Client: The target is a phytanoyl-CoA dioxygenase family protein from Oxalobacteraceae.

Target sequence: GSGLHWDVSLAQPMPDKFQGLLYLTDCGHRDGAFHCVPGFHRQLADWLQQLPAGANPRETAEKTLVPQAVPGNAGDFVIWHQALPHCATPNYGNKPRIVQYLTYIPDEHSDHEVWI

Starting minibinder: MRTFPAEAEINGLRRPARIIFVDDDDGDFGLDEEFEEALAEGPEAVAELFEENLGIRLNVEEADGDEKAFSRELESGGRSFFFRFIFFTDDDN

Folding the sequences together gives this model.
Amino acid sequence: GSGLHWDVSLAQPMPDKFQGLLYLTDCGHRDGAFHCVPGFHRQLADWLQQLPAGANPRETAEKTLVPQAVPGNAGDFVIWHQALPHCATPNYGNKPRIVQYLTYIPDEHSDHEVWI
Amino acid sequence: MRTFPAEAEINGLRRPARIIFVDDDDGDFGLDEEFEEALAEGPEAVAELFEENLGIRLNVEEADGDEKAFSRELESGGRSFFFRFIFFTDDDN
Repeated sequence: GSGLHWDVSLAQPMPDKFQGLLYLTDCGHRDGAFHCVPGFHRQLADWLQQLPAGANPRETAEKTLVPQAVPGNAGDFVIWHQALPHCATPNYGNKPRIVQYLTYIPDEHSDHEVWI
Repeated sequence: MRTFPAEAEINGLRRPARIIFVDDDDGDFGLDEEFEEALAEGPEAVAELFEENLGIRLNVEEADGDEKAFSRELESGGRSFFFRFIFFTDDDN
């Protein structure tokens, strides 16, 4: 989706795994750059415990957390912990956005007892 | 955020680049500190770090002087890219 999200289950405890993005074109603030909530991965466990009963954590994150851009030039490589919520914004520039997500395969739900 | 200088070669064009760790704290998720330590140990340690933590297999290349080069062929959007990371291990010799 276009909003803040995680690509993995939020079940606790989360494994220490990381994700990465290689910029293949220059991406400024308005060019579809990677966005995230820096440092939130360290707050996630406490934040989940404090959610109101019945609240959906993914929907709550989209509505309440405010992402920041991490712009880059071609060749820049961005690395983040998988617990970090992230997204890309629309590309309002006149240059194509080309990025390459790099991660280890396999990416399996069976790594988690329960998907949240 | 913490960044480390590098160079990238994309389809034969070499340019300055950065490796950007969004996790710049030295707590339980301090991969940037592990990367800094791996740079000091050598190119095989960097390759192991990337494979264990990101699942990315980097080919360690022989390099002259202070350069450590890693390469990977990539495909994105139906296009092929040859990509190299070039790290500088030490600037004092």

Consultant: All structures and binding effects here are a prediction model's presumably reasonable guesses, not measurements.

Client: What does R15Y/L54V do to the binder?

Consultant: Predicted binding is essentially unchanged. In the binder's second strand, tyrosine gives up R15's salt bridge to target D26. In its second helix, the shorter V54 keeps target F18 and Q19 but no longer reaches F77 or I79. These losses seem tolerable, and the starting sequence remains the working design.

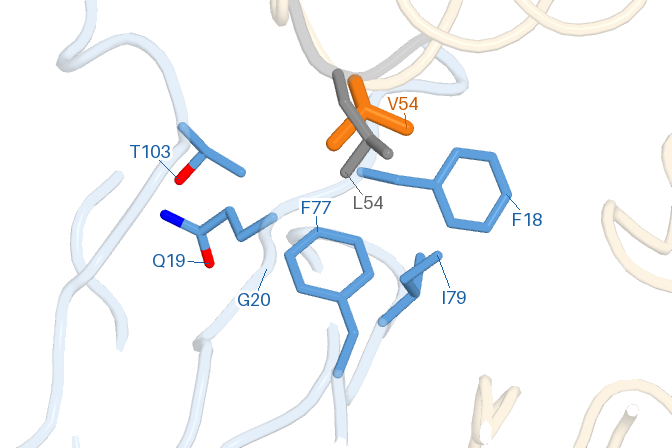
L54V beside target F18, Q19, F77 and I79, with the old side chain gray, the new one orange and target residues blue. Each close-up shows one of several predicted models, with close polar atoms joined by dashes; the description keeps to bonds found in a majority of the models.

Client: What about R18K/L54R?

Consultant: Predicted affinity decreases, and the binder shifts position. K18, in the second strand, preserves the salt bridge to target D76 but loses a hydrogen bond to P71's backbone. R54 only grazes target Q19, probably because its charge suits leucine's hydrophobic patch poorly.

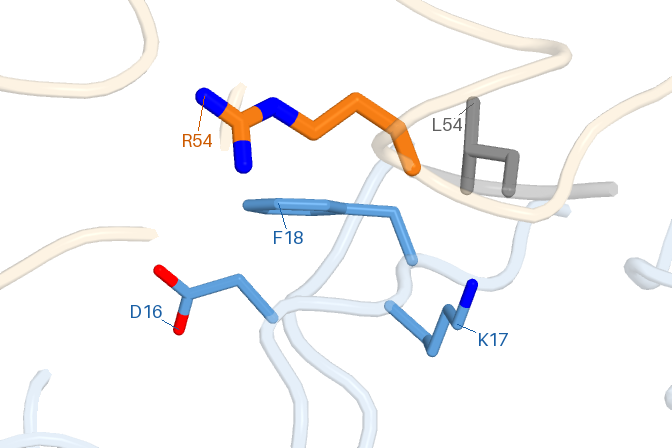
L54R near target D16, K17 and F18, with the old binder laid onto the new pose.

Client: And L54R/F85R?

Consultant: That gives a large predicted loss. Binder F85, in the fourth strand, lies against target L22 and F77, whereas arginine finds no stable contact. R54 retains only target F18. Placing two charges by nonpolar surface is the likely cost.

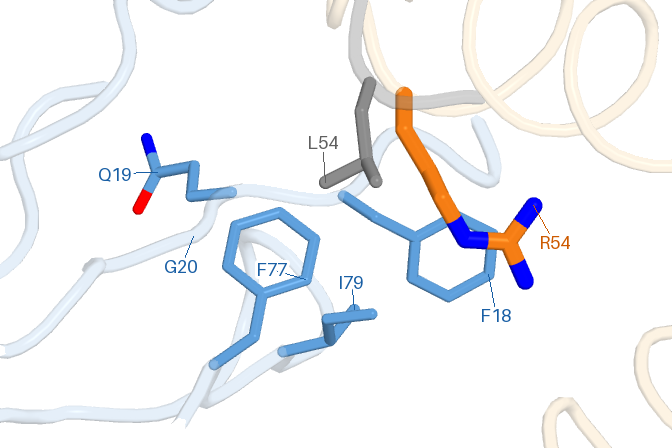
L54R with target F18, Q19, F77 and I79.

Client: How does I19Q/F85W fare?

Consultant: It comes out far behind in the prediction. Binder Q19, in the second strand, rests against target F77, which isoleucine only brushes. W85 keeps target L22 and F77 and adds a hydrogen bond to G75's backbone. However, binder A8 and R15 lose contacts at target G75 and A74. The bulkier ring may disturb its surroundings, though glutamine could also contribute.

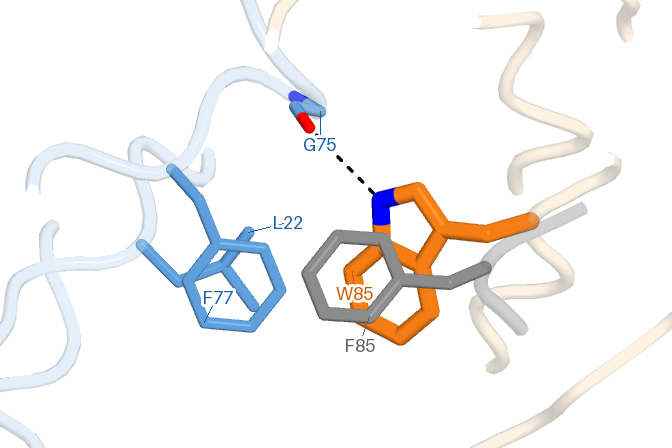
F85W with target L22, G75 and F77.

Client: What happens with A8N/F85Q?

Consultant: The pair is computed to be unfavorable. N8, in the binder's first strand, meets target G75 just as alanine does. Q85 loses target F77 and scarcely reaches L22, suggesting that a polar amide substitutes poorly for the ring.

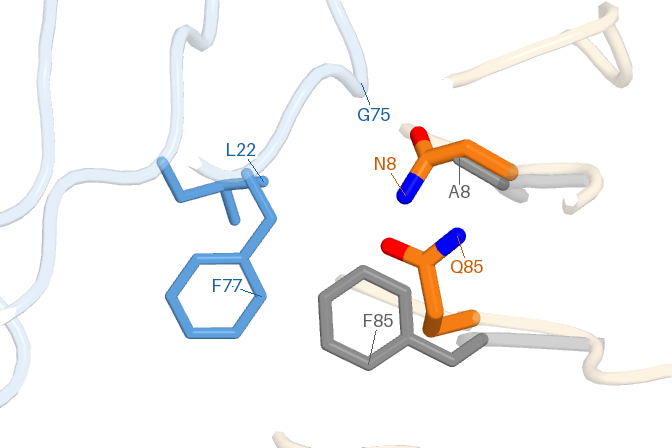
F85Q and A8N with target L22, G75 and F77.

Client: What does V22I/L31A give?

Consultant: Predicted binding is reduced. In the loop after the binder's second strand, I22 adds target C36, P38, V70 and V78 to valine's W80 and L84. A31, in the first helix, still meets target F18. Isoleucine might crowd its site, or alanine might cover too little; the contacts don't settle it.

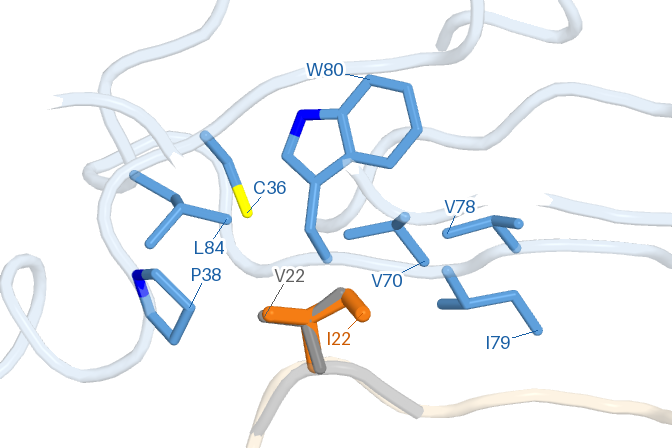
V22I among target C36, P38, V70, V78, W80 and L84.

Client: And R18Y/L31Y?

Consultant: This mutant shows a predicted loss. Binder Y18 keeps its backbone hydrogen bonds but, being neutral, forfeits the salt bridge to target D76, along with the bond to P71. Y31 extends from target F18 to D16 and H81, apparently without compensating.

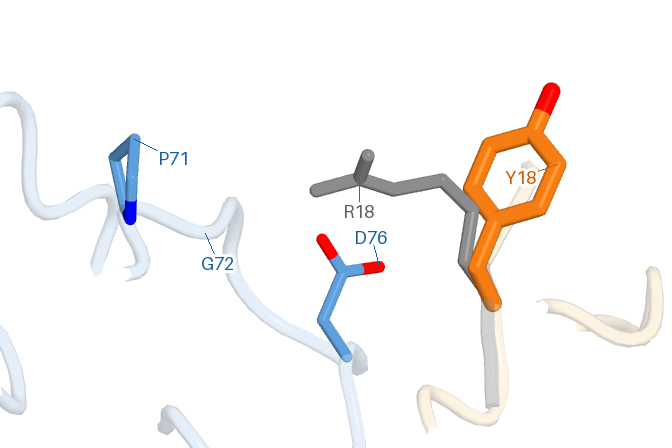
R18Y near target P71, G72 and D76.

Client: How about F21Y/V22I?

Consultant: Predicted affinity falls. Y21, in the binder's second strand, adds target F18 to its contact with I79, and I22 again reaches more of the target, while binder L54 loses I79. Both mutants containing I22 trail, which hints at crowding without isolating it.

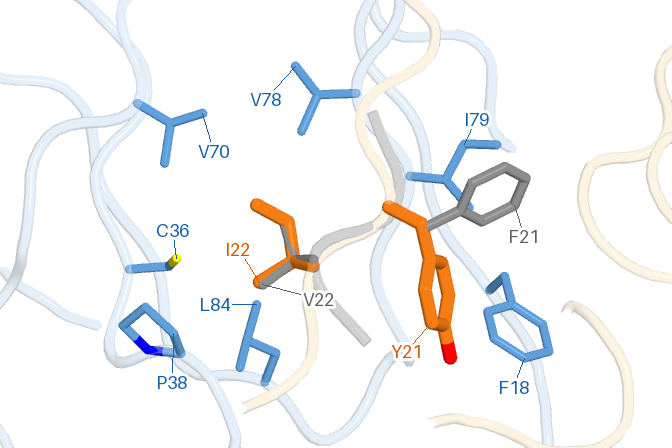
V22I and F21Y with target F18, C36, P38, V70, V78, I79 and L84.

Client: What is the result for F21N/L31V?

Consultant: It falls behind in the prediction. Binder N21 still touches target I79, and V31 meets both F18 and H81. Yet binder L54 loses I79, and R18 loses its bond to P71. Smaller side chains may support this largely nonpolar region less well.

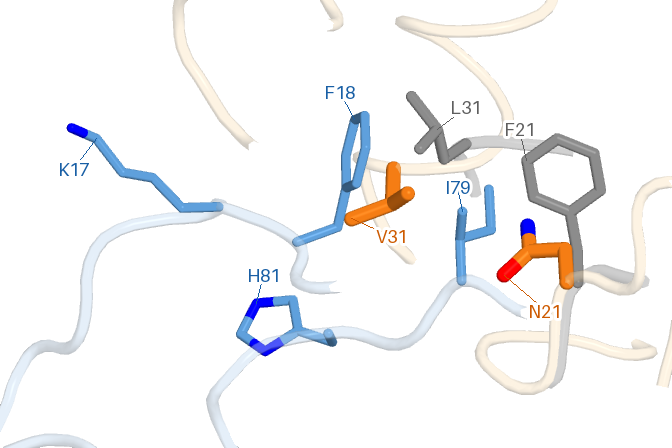
L31V and F21N with target K17, F18, I79 and H81.

Client: And F50D/F85M?

Consultant: Predicted binding weakens. F50, in the binder's second helix, covers target F77 and I79, while aspartate makes no lasting contact. M85 merely skims target G75 and F77. Removing two rings from around F77 probably leaves it poorly covered.

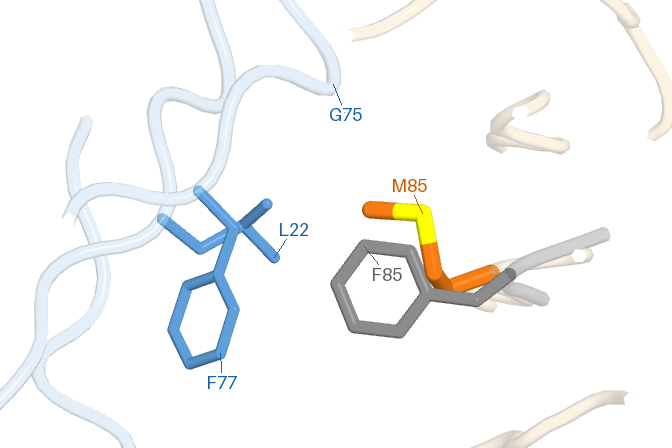
F85M beside target L22, G75 and F77.

Client: What about A17V/F85E?

Consultant: Predicted affinity drops sharply, and the binder cannot be placed reliably, so the new contacts are unknown. Glutamate would bring a charge toward target L22 and F77. Valine would add bulk where binder A17, in the second strand, sits against target G75. Either could be responsible.

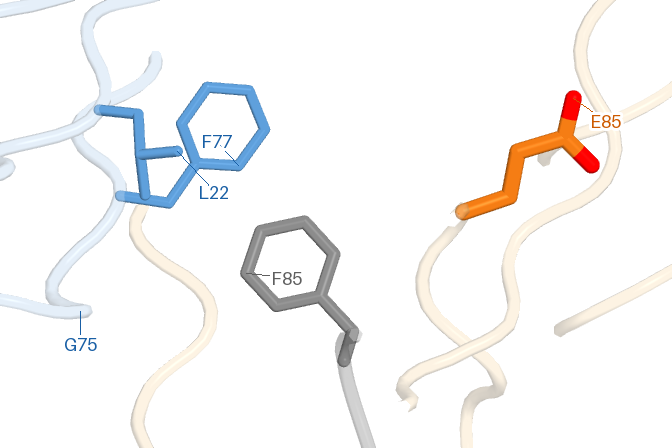
F85E near target L22, G75 and F77, with the mutant laid onto the earlier design's pose.

Client: How does D23S/N53Y do?

Consultant: It brings a predicted gain and becomes the working design. In the loop after the binder's second strand, S23 trades aspartate's salt bridge to target R42 for contacts with H41, W80 and H81, including a hydrogen bond to H81's backbone. Y53, in the second helix, keeps asparagine's contacts with target F18. A small, neutral serine may nestle better here, though tyrosine could share the credit.

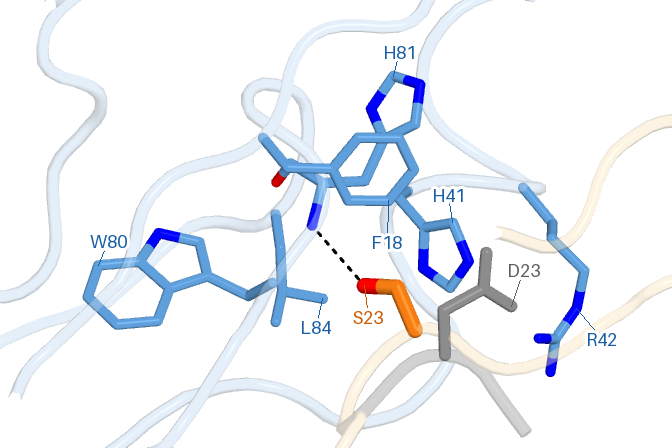
D23S with target H41, R42, W80, H81 and L84.

Client: What does M1F/F29N do on that background?

Consultant: Predicted binding stays about the same, so neither replacement is kept. At the binder's N terminus, F1 adds target P38 to methionine's V70. Loop residue N29 exchanges contacts with target D16 and F18 for a hydrogen bond to I79's backbone, while binder S23 loses its bond to H81. Gains and losses may cancel.

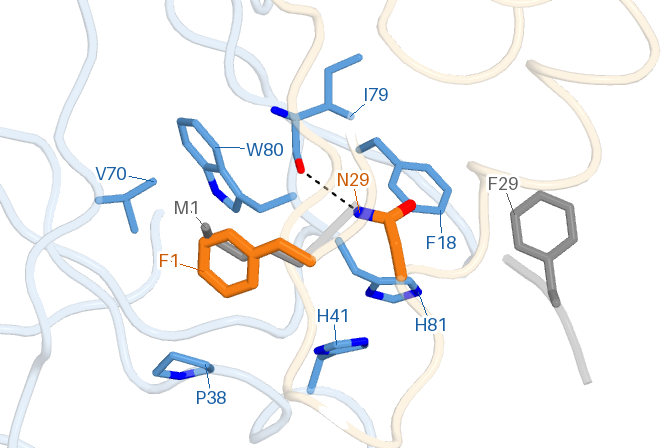
F29N and M1F with target F18, P38, V70 and I79, the old binder laid onto the new pose.

Client: And I56F/S76A?

Consultant: Predicted affinity increases, and both replacements join the working design. F56, in the loop after the binder's second helix, keeps target F77 and L102 but lets go of T103. In the third strand, A76 makes only faint contact, like serine. Binder L54, F83 and F87 now reach target L102, L24 and F77, respectively. The nonpolar face seems to seat better, though neither replacement is isolated.

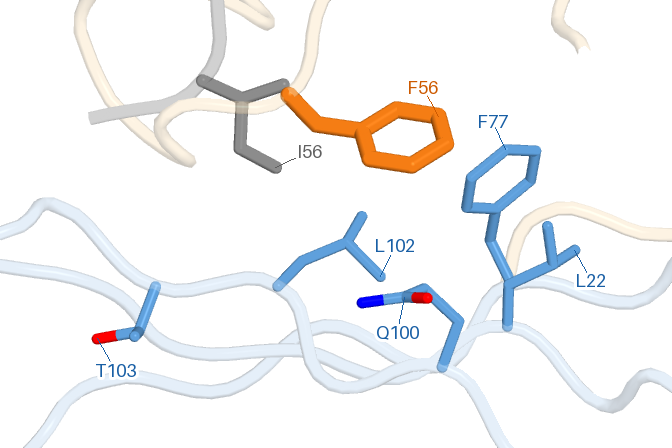
I56F with target L22, F77, Q100, L102 and T103.

Client: What comes of L31F/Y53R?

Consultant: The combination is computed to be unfavorable. Binder F31 adds target I79 to F18. Where Y53 now only brushes target F18, R53 lies against it and hydrogen-bonds to the backbones of D16 and F18. But binder F83 and F87 lose target L24 and F77, which may outweigh those additions.

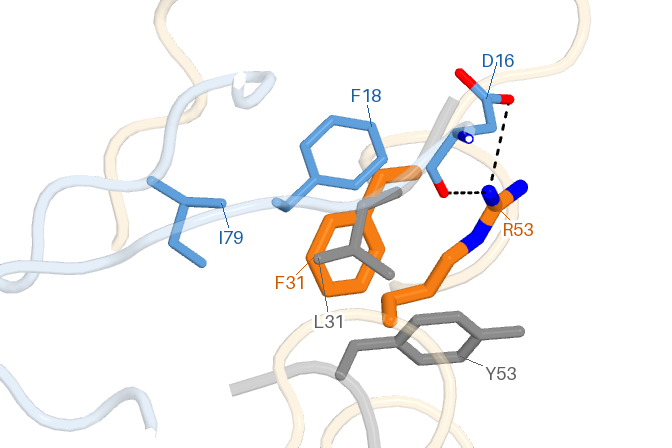
Y53R and L31F with target D16, F18 and I79.

Client: How about D24Q/L74A?

Consultant: Predicted binding is reduced. Binder loop residue Q24 forms a backbone hydrogen bond with target R42, which aspartate hardly contacts. A74, in the binder's third strand, still meets target Q100, but binder L54, F83 and F87 lose L102, L24 and F77. Trimming the leucine may loosen that face.

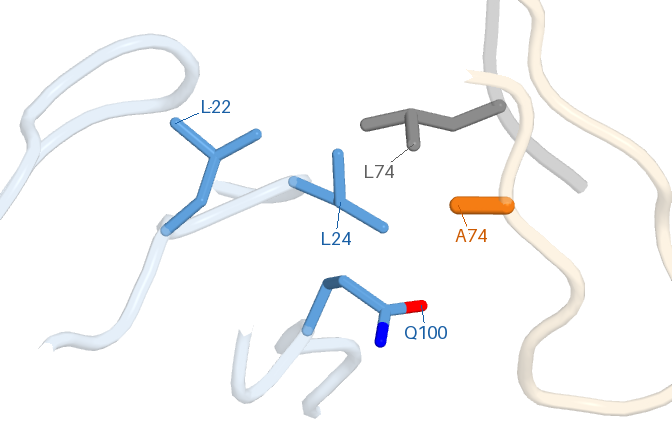
L74A near target L22, L24 and Q100.

Client: Which design is best overall?

Consultant: The one carrying D23S/N53Y/I56F/S76A. It comes out far ahead of the start in the prediction, with a confidently modelled interface.

Final sequence: MRTFPAEAEINGLRRPARIIFVSDDDGDFGLDEEFEEALAEGPEAVAELFEEYLGFRLNVEEADGDEKAFSRELEAGGRSFFFRFIFFTDDDN

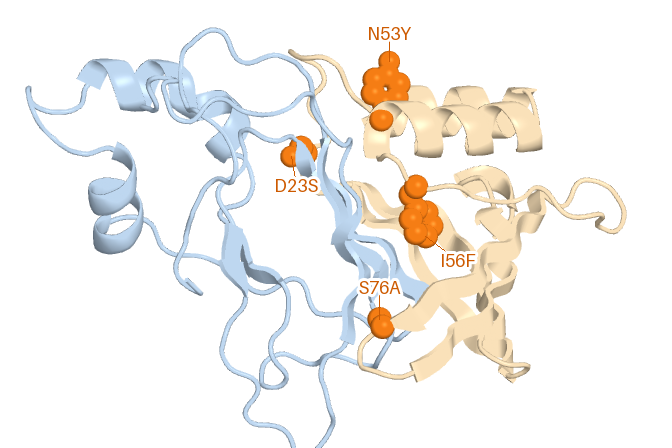
The whole final complex, with the target pale blue, the binder pale orange and side chains that differ from the start as orange spheres.

Client: So what does this target want from a binder?

Consultant: The predictions favor a strand, binder residues 18 to 22, paired through its backbone with target F77 and I79, with binder R18 forming a salt bridge to target D76. Beside it, they favor hydrophobic cover for target L22, L24, F77, I79 and L102, supplied by binder F21, F50, L54, F56, F81, F83, F85 and F87. Phenylalanine at binder 85 looks especially valuable, since every mutant replacing it trails. The favored design also has a small, neutral serine at 23 by target H41, W80 and H81, tyrosine at 53, alanine at 76, and leucines at 31 and 74.

The predictions argue against charges at binder 50, 54 or 85, and more tentatively against enlarging V22. Extra contacts alone do not ensure a predicted gain, and because replacements come in pairs, each preference remains an inference.